User: The target is subunit 5 of the mammalian actin-related protein 2/3 complex, which nucleates branched actin filaments. The binder is a nanobody.

Target sequence: MLRAFHAALRNSPVNTKNQAVKERAQGVVLKVLTNFKSSEIEQAVQSLDRNGIDLLMKYIYKGFEKPTENSSAVLLQWHEKALAVGGLGSIIRVLTARKTV

Starting nanobody: QVQLVESGGGSVQAGGSLRLSCAASGRISSFNIVAWFRQAPGKERENVAVILIKFGRPYYAESVKGRFTISRDNAKNTVYLQMNSLKPEDTAVYYCAAVRFDFDDDDYDGDYFYWGQGTQVTVSS

Folding the sequences together gives this model.
């Protein structure tokens, strides 16, 4: 689980305008996030550095906008844990970023 | 173009309360978040509260947690900041901000973030 999680975030295509690549990456990330048990989320979030938290938050907000089957409930759990580590500053950084996922 | 208008600012003694309103010209249900920021003289603008509009979930900076409450009223297209137990350190211009995140638009022209004009809050000791 953790290895797939870090790999999905490491391969994020933040500097491309190719929408098909971005959508495929979003699908991989969402699949990984939904496979975690609720009890495992905090440890996964705590394994990230600041850039990882910001990247995770970008995917969370994208998932809120484009929800899939029951994805919002999972993403809310991830959001709570990520915010506990990254603070309100992570929200600002994500929402003022010029490039996104 | 969405416009945000803050109201409810003013002067109050320490320990007092104020309620700020942020009225949107469009439907606030279209935003991902609405946030309150503040900027004191000579300081950087700081985020004090955020609400996830879709879910009604509030989040707070540690400096205001337990004293401030952010809430929304989708029917009135308005977000509120109830400020209790005010301190002189809360003196600042308070800004409402909203984000409509469009992941299909990779340009940085500023269309994602909407700001109000600000409302002054002054807390005297």
């Amino acid at each position: 689980m953790l290895r797939a999680f870090h790999a999905a975030l490491r391969n994020s295509p933040v500097n491309t305008k190719n929408q098909a690549v971005k959508e495929r990456a979003q699908g991989v990330v969402l699949k990984v996030l939904t496979n975690f048990k609720s009890s495992e989320i905090e440890q996964a979030v705590q394994s990230l550095d600041r850039n990882g938290i910001d990247l995770l938050m970008k995917y969370i907000y994208k998932g809120f906008e484009k929800p899939t089957e029951n994805s919002s409930a999972v993403l809310l759990q991830w959001h709570e844990k990520a915010l506990a580590v990254g603070g309100l500053g992570s929200i600002i950084r994500v929402l003022t970023a010029r490039k996104t996922v | 173009q969405v416009q945000l208008v803050e109201s409810g600012g003013g002067s109050v003694q320490a320990g007092g309360s104020l309620r700020l309103s942020c009225a949107a010209s469009g439907r606030i249900s279209s935003f991902n978040i609405v946030a309150w920021f503040r900027q004191a003289p000579g300081k950087e603008r700081e985020n004090v509260a955020v609400i996830l509009i879709k879910f009604g979930r509030p989040y707070y900076a540690e400096s205001v947690k337990g004293r401030f409450t952010i809430s929304r009223d989708n029917a009135k297209n308005t977000v509120y900041l109830q400020m209790n137990s005010l301190k002189p350190e809360d003196t600042a211009v308070y800004y409402c901000a909203a984000v409509r995140f469009d992941f299909d638009d990779d340009d940085y022209d500023g269309d994602y973030f909407y700001w109000g004009q600000g409302t002054q809050v002054t807390v005297s000791s």

What does the site look like?

Reply: It is mostly helical. The target's Leu88, Ile91, Ile92 and Leu95 form a hydrophobic stretch, Tyr61, Phe64 and His79 offer rings, and Glu23, Lys62, Glu65 and Lys66 make up a charged region. Numbering runs sequentially along each chain, without an antibody scheme. All structures and binding outcomes here are computational estimates, and none has been measured.

User: What happens with Tyr59 to Pro, in the nanobody's CDR2?

Reply: The predicted effect is strongly negative. Tyr59 hydrogen-bonds to the target's His79 and Glu80 and rests against His79 and Leu83, while the proline variant cannot be docked reliably. Proline lacks both ring and hydroxyl reach, and may also distort the backbone. The starting sequence remains the working design.

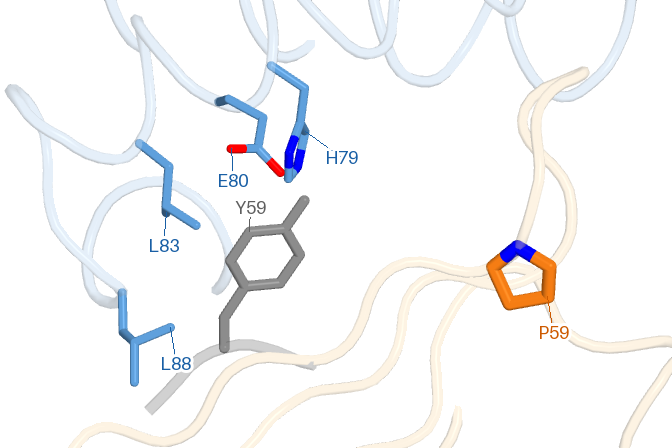
Tyr59 to Pro, laid onto the earlier pose near His79, Glu80 and Leu83, with the old side chain gray, the new one orange and target residues blue. These views use one predicted model apiece and draw its polar contacts as dashes; the text goes by what most predictions agree on, which may be fewer bonds.

User: And Lys54 to Val, in the same loop?

Reply: This variant is predicted to bind worse and is dropped. Lys54 only grazes the target's Phe64 and Pro67, yet with valine the pose becomes uncertain. So light a contact explains little, though a short, branched side chain may suit this loop poorly.

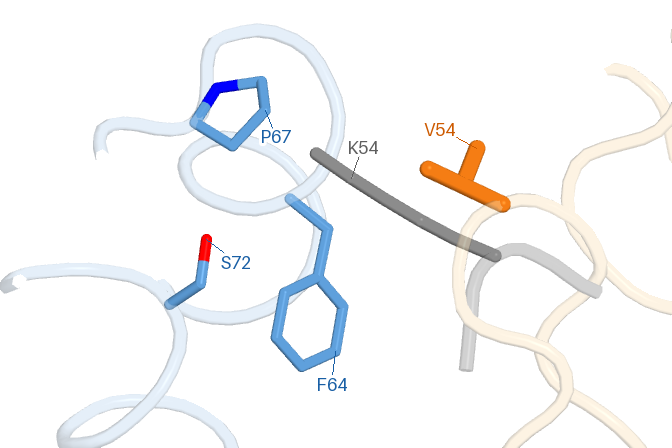
Lys54 to Val, with the target's Phe64, Pro67 and Ser72.

User: What about Asp104 to Tyr, in CDR3?

Reply: The predicted effect is positive, and Tyr104 joins the working design. The aspartate forms a salt bridge with the target's Lys66 but sits near the equally negative Glu23. Tyrosine removes that repulsion and lies against Lys62, Glu65 and Lys66, whose carbon chains probably make a good bed for a ring. The binder's Phe103 also gains a backbone hydrogen bond to Glu65, although Phe101 and Tyr108 each lose a contact.

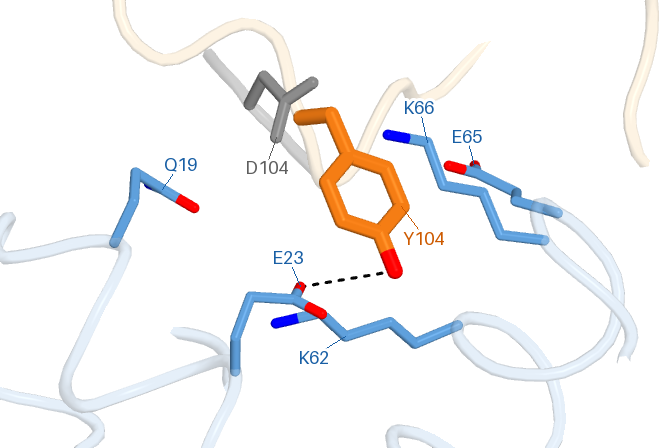
Asp104 to Tyr, among the target's Glu23, Lys62, Glu65 and Lys66.

User: How does Asp106 to His, further along CDR3, compare?

Reply: Predicted binding is about unchanged, so Asp106 stays. The aspartate just brushes the target's Lys17 and Gln19, whereas histidine lies against Gln19 and hydrogen-bonds to it. The binder's Phe113 meanwhile loses touch with Thr96, which may offset the gain.

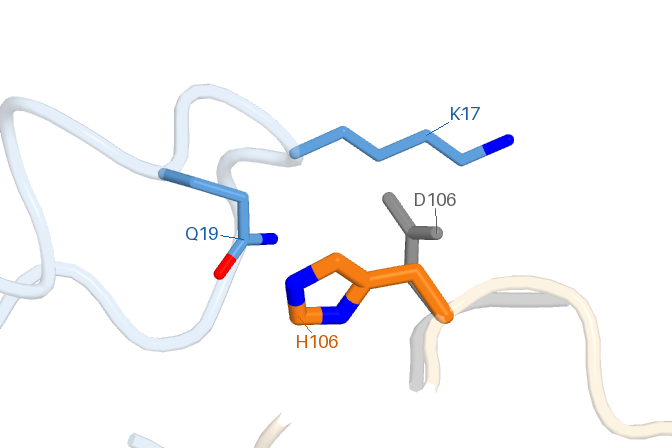
Asp106 to His, beside the target's Lys17 and Gln19.

User: Suppose the substitution is Tyr104 to Thr.

Reply: Then the nanobody is predicted to bind worse, and tyrosine is kept. Threonine gives up the packing on the target's Lys62, Glu65 and Lys66 and scarcely reaches Gln19 and Lys66. The neighbouring Phe103 loses its backbone bond to Glu65 and its contact with Thr100. Being uncharged is apparently not enough at position 104.

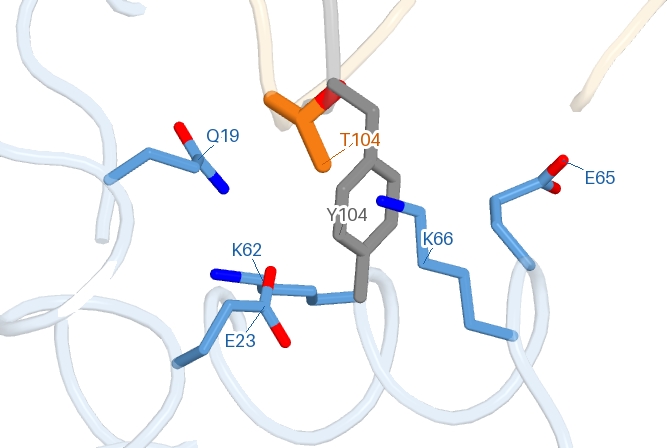
Tyr104 to Thr, with the target's Gln19, Lys62, Glu65 and Lys66.

User: What of Asp102 to Glu together with Tyr104 to Arg, both in CDR3?

Reply: The pair has a negative predicted effect and is not adopted. Asp102 sits near the target's like-charged Glu65, while Glu102 has no consistent partner. Arg104 loses the tyrosine's packing and only skims Thr100. The binder's Phe101 shifts from Thr100 to Glu65, and Phe103 lets go of Tyr61 and Glu65. Losing the ring is a plausible cause, but the two substitutions cannot be separated.

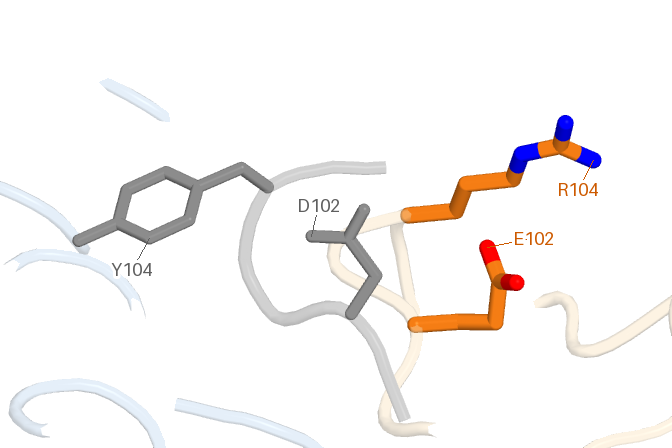
Asp102 to Glu and Tyr104 to Arg, with the old binder laid onto the new pose and no target residue near enough to draw.

User: How does Phe113 to Leu fare, near the end of CDR3?

Reply: It is predicted to bind better, so Leu113 is carried forward. Phenylalanine touches the target's Ile92 and Thr96, and leucine keeps only Ile92. A lost contact does not explain a gain, though the smaller hydrophobic side chain may fit more easily against this helix.

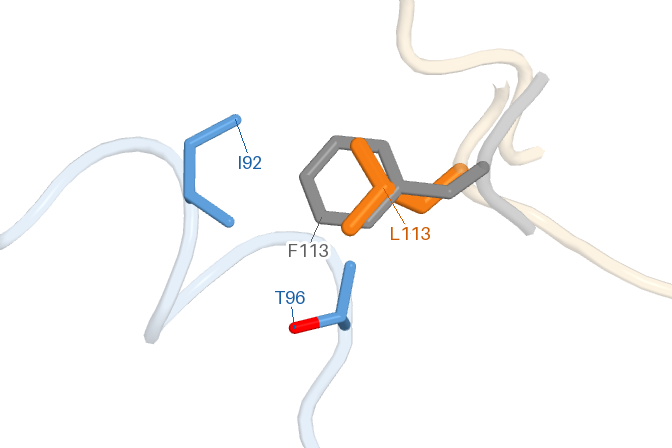
Phe113 to Leu, next to the target's Ile92 and Thr96.

User: And Tyr59 to Leu combined with Phe103 to Ile?

Reply: The predicted effect is heavily negative, and both aromatics stay. In the working design, Tyr59 meets the target's His79 and Leu83, while Phe103 nestles among Tyr61, Lys62, Glu65, Leu95, Thr100 and Val101. With both rings replaced, no dependable pose emerges. Hydrophobicity alone seems insufficient at one or both positions.

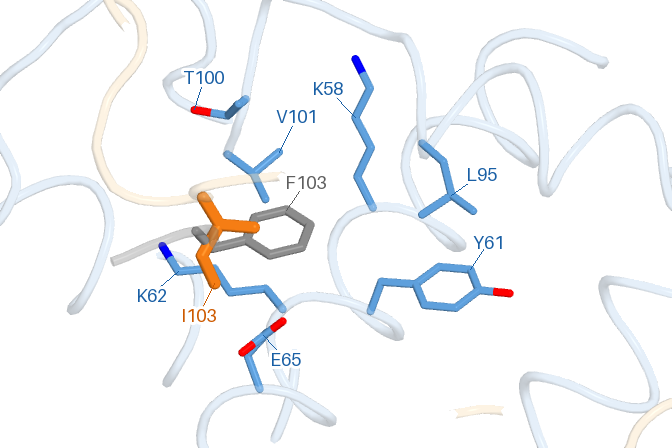
Phe103 to Ile, one of the paired substitutions, with the target's Tyr61, Lys62, Glu65, Leu95, Thr100 and Val101.

User: What does Tyr104 to Trp do?

Reply: The predicted effect is essentially neutral, and Tyr104 remains. Tyrosine here rests on the target's Lys62 and Lys66. Tryptophan adds Glu23, Gln26 and Glu65, plus a hydrogen bond to the Lys62 backbone, and the binder's Phe103 picks up Lys58. This region seems to accept either ring without rewarding the extra contacts.

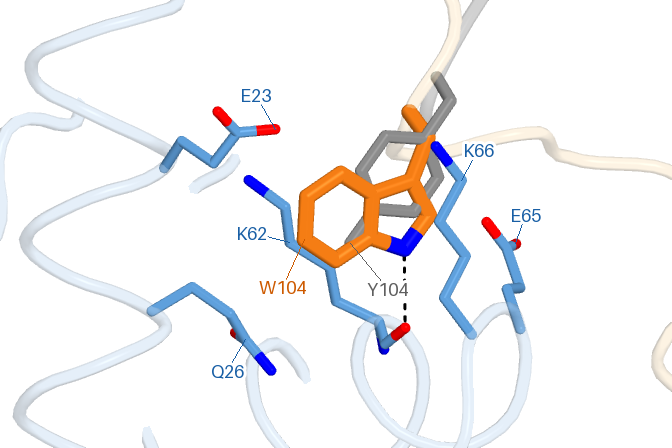
Tyr104 to Trp, among the target's Glu23, Gln26, Lys62, Glu65 and Lys66.

User: And next door, Phe103 to Tyr?

Reply: That variant is predicted to bind worse, so phenylalanine stays. Tyrosine retains the target's Tyr61 and Lys62 but loses Leu95, Thr100, Val101 and Glu65, including the backbone bond. The pocket probably has little room for a hydroxyl, which is also costly to bury without a partner.

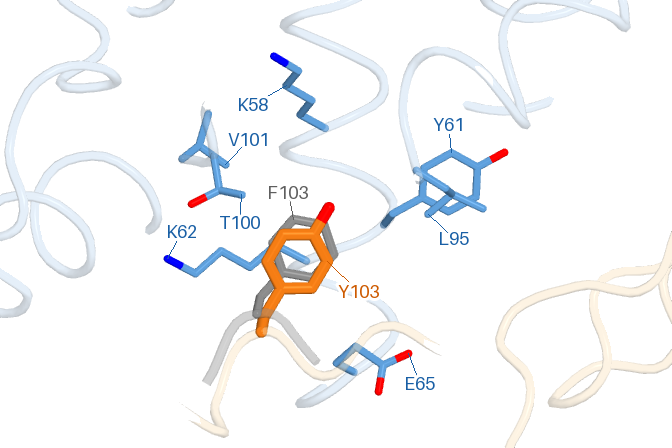
Phe103 to Tyr, with the target's Tyr61, Lys62, Glu65, Leu95, Thr100 and Val101.

User: What is the result of Leu52 to Ile, in CDR2?

Reply: The predicted effect is negative, and Leu52 is retained. Both isomers touch the target's Phe64 and His79, and the binder's Asp106 even gains contact with Lys17, so the contacts leave the drop unexplained. Branching closer to the backbone may fit less well between these rings.

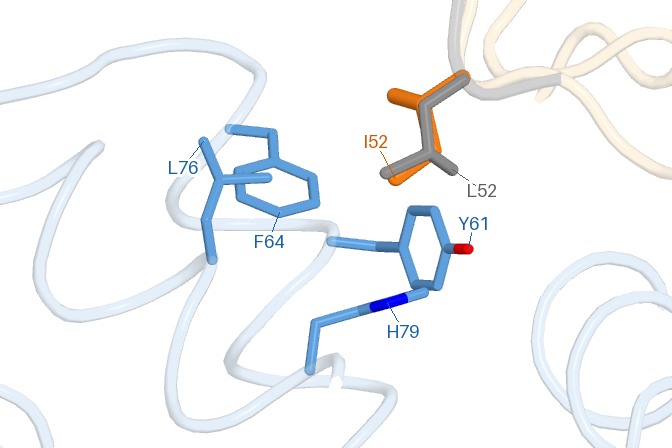
Leu52 to Ile, near the target's Tyr61, Phe64 and His79.

User: What about the reverse swap in CDR1, Ile33 to Leu?

Reply: It is predicted to bind far worse and is discarded. Either residue sits on the target's Ile91 and Leu95, and the binder's Leu113 gains Thr96, so no lost contact accounts for this. Isoleucine's exact shape may matter for the packing or for holding CDR1 in place.

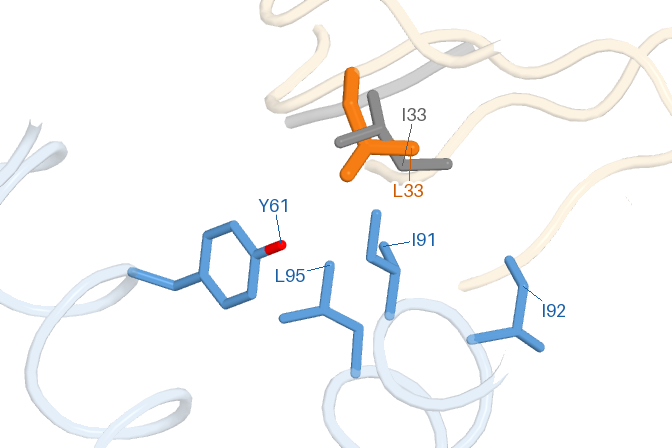
Ile33 to Leu, against the target's Ile91 and Leu95.

User: How does Phe55 to Tyr, in CDR2, turn out?

Reply: Its predicted effect is negative, leaving Phe55 in place. Phenylalanine contacts the target's Phe64, Ser72 and Leu76. Tyrosine adds a hydrogen bond to Ser72 but loses Leu76, and contact with Thr96 passes from the binder's Tyr112 to Leu113. The polar bond seems a poor trade for the hydrophobic packing.

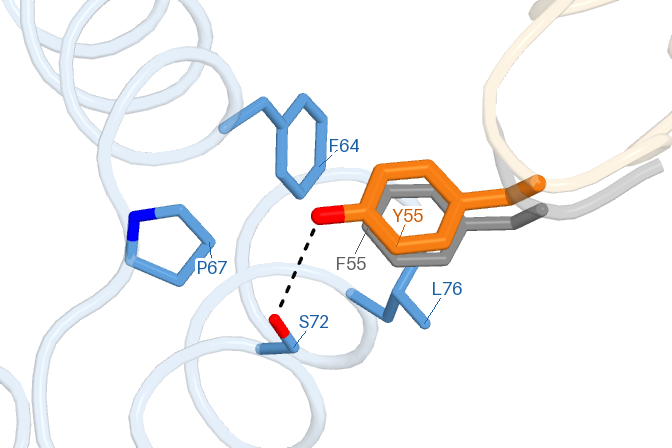
Phe55 to Tyr, with the target's Phe64, Ser72 and Leu76.

User: And Phe103 to Val?

Reply: The nanobody is predicted to bind worse, so Phe103 is kept. Valine holds none of the ring's contacts steadily, and the binder's Tyr104 slips off the target's Lys62, although Phe101 gains Leu95. Valine is probably too small for a pocket that phenylalanine fills and tyrosine fits poorly.

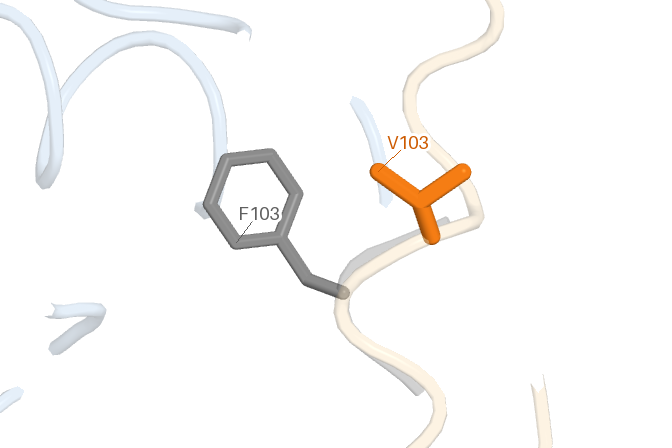
Phe103 to Val, with the old binder laid onto the new pose and no target residue within drawing range.

User: What happens with Tyr59 to Gln?

Reply: The predicted effect is sharply negative, and tyrosine stays. Glutamine still touches the target's Leu83 but neither packs against His79 nor hydrogen-bonds to it. Elsewhere, the binder's Asp107 gains a salt bridge to Lys17 and Phe103 loses Thr100. Together with the proline result, this suggests that position 59 needs tyrosine's combination of ring and hydroxyl.

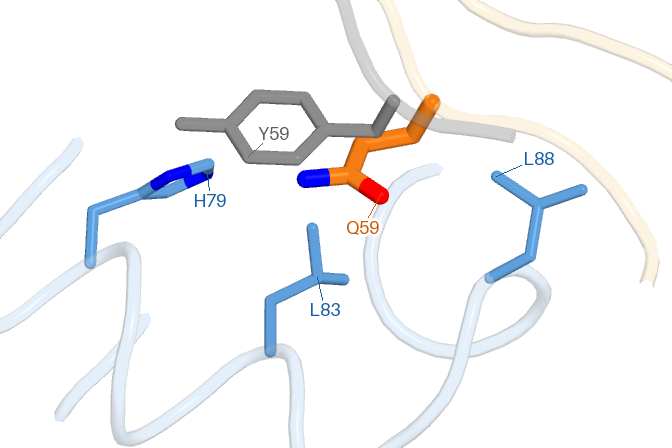
Tyr59 to Gln, near the target's His79, Leu83 and Leu88.

User: How about Lys54 to Arg along with Asp106 to His?

Reply: Together they are predicted to bind better, and both enter the working design. Lys54 by now hydrogen-bonds to the backbone of the target's Phe64, and arginine, also long and positive, preserves that bond. His106 turns a glancing contact with Gln19 into packing and a hydrogen bond, while the binder's Tyr104 gains a hydrogen bond to Glu23. His106 alone makes no predicted difference in an earlier design, which points to Arg54 or the combination, but arginine is not tested alone.

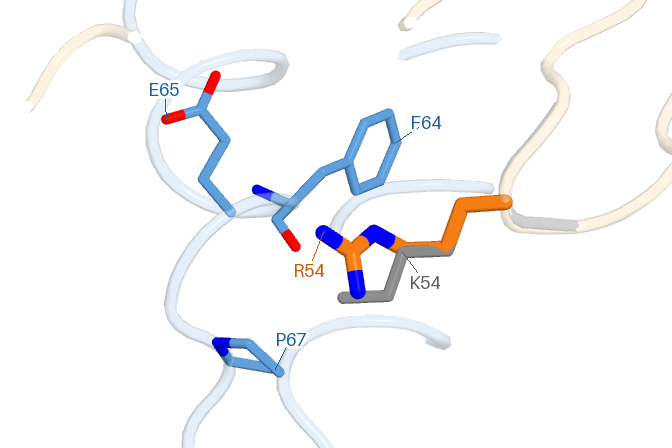
Lys54 to Arg, one of the paired substitutions, beside the target's Phe64, Glu65 and Pro67.

User: What does Ile33 to Leu do in this background?

Reply: Again it is predicted to bind much worse, and Ile33 remains. Contacts with the target's Ile91 and Leu95 persist and the binder's Leu113 gains Thr96, while Tyr104 loses its bond to Glu23. The repeat supports the idea that side-chain shape matters here.

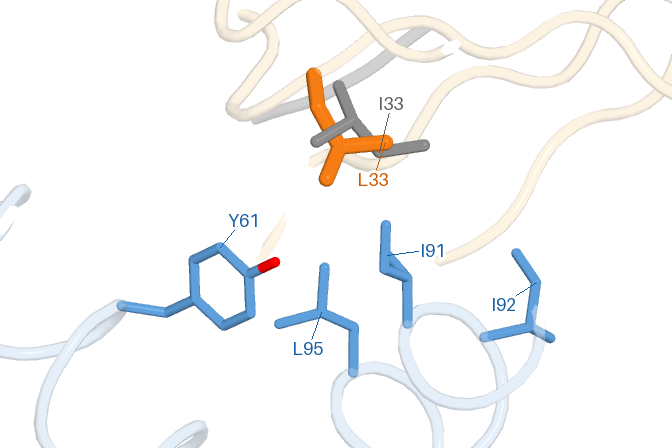
Ile33 to Leu in the updated design, with the target's Ile91 and Leu95.

User: And Tyr108 to Lys, in CDR3?

Reply: The predicted effect is positive, and Lys108 is adopted. Tyrosine has no consistent partner here, whereas lysine lies against the target's Lys17 despite their shared charge. The binder's Leu52 loses Phe64, and His106 loses Gln19. These contacts do not account for the improvement.

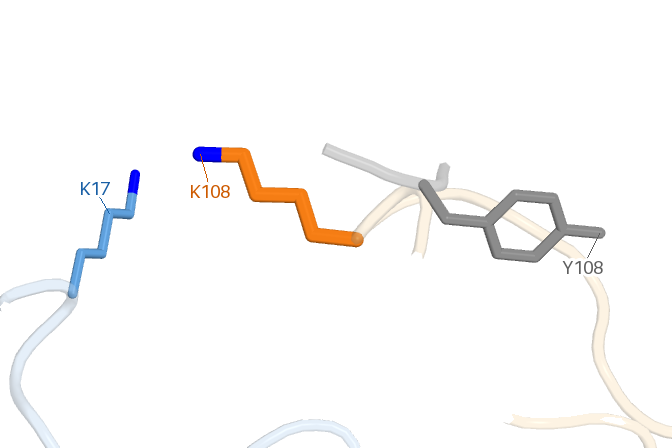
Tyr108 to Lys near the target's Lys17, with the old binder laid onto the new pose.

User: Which design is best overall?

Reply: The one combining Lys54 to Arg, Asp104 to Tyr, Asp106 to His, Tyr108 to Lys and Phe113 to Leu. It is predicted to bind far better than the starting nanobody, with a confidently modelled interface.

Its sequence: QVQLVESGGGSVQAGGSLRLSCAASGRISSFNIVAWFRQAPGKERENVAVILIRFGRPYYAESVKGRFTISRDNAKNTVYLQMNSLKPEDTAVYYCAAVRFDFYDHDKDGDYLYWGQGTQVTVSS

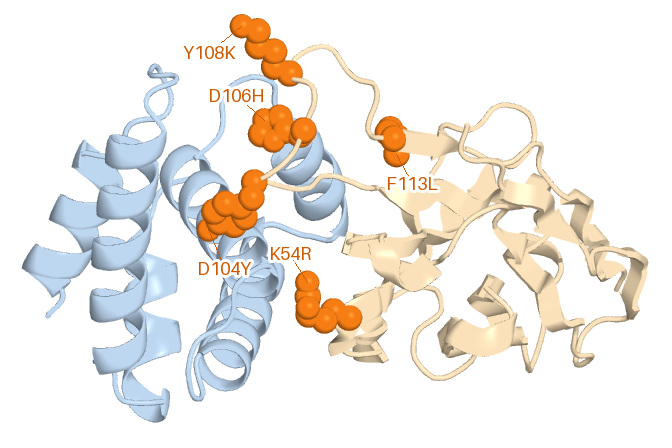
The whole final complex, with the target pale blue, the binder pale orange and side chains that differ from the start as orange spheres.

User: So what does this target want from a binder?

Reply: The predictions favor closely fitted hydrophobic and aromatic side chains. On the binder, that means Ile33 against the target's Ile91 and Leu95, Leu52 by Tyr61 and His79, Phe55 on Phe64 and Leu76, and Leu113 on Ile92. Framework residues Phe37, Asn47 and Val50 also cover the hydrophobic stretch, though they are never varied.

Tyr59 appears essential for its packing and hydrogen bond at His79, and Phe103 for filling the pocket between Tyr61 and Leu95. Position 104 does best with tyrosine or tryptophan lying over Lys62 and Lys66, and position 54 with a long, positive side chain reaching the Phe64 backbone. The case for His106 and the reason behind Lys108 are less clear.

The predictions argue against replacing Tyr59, shrinking positions 103 or 104, adding hydroxyls to Phe55 or Phe103, putting valine at 54, and interchanging leucine and isoleucine at 33 or 52. On this surface, they favor the fit of a side chain over the mere addition of contacts.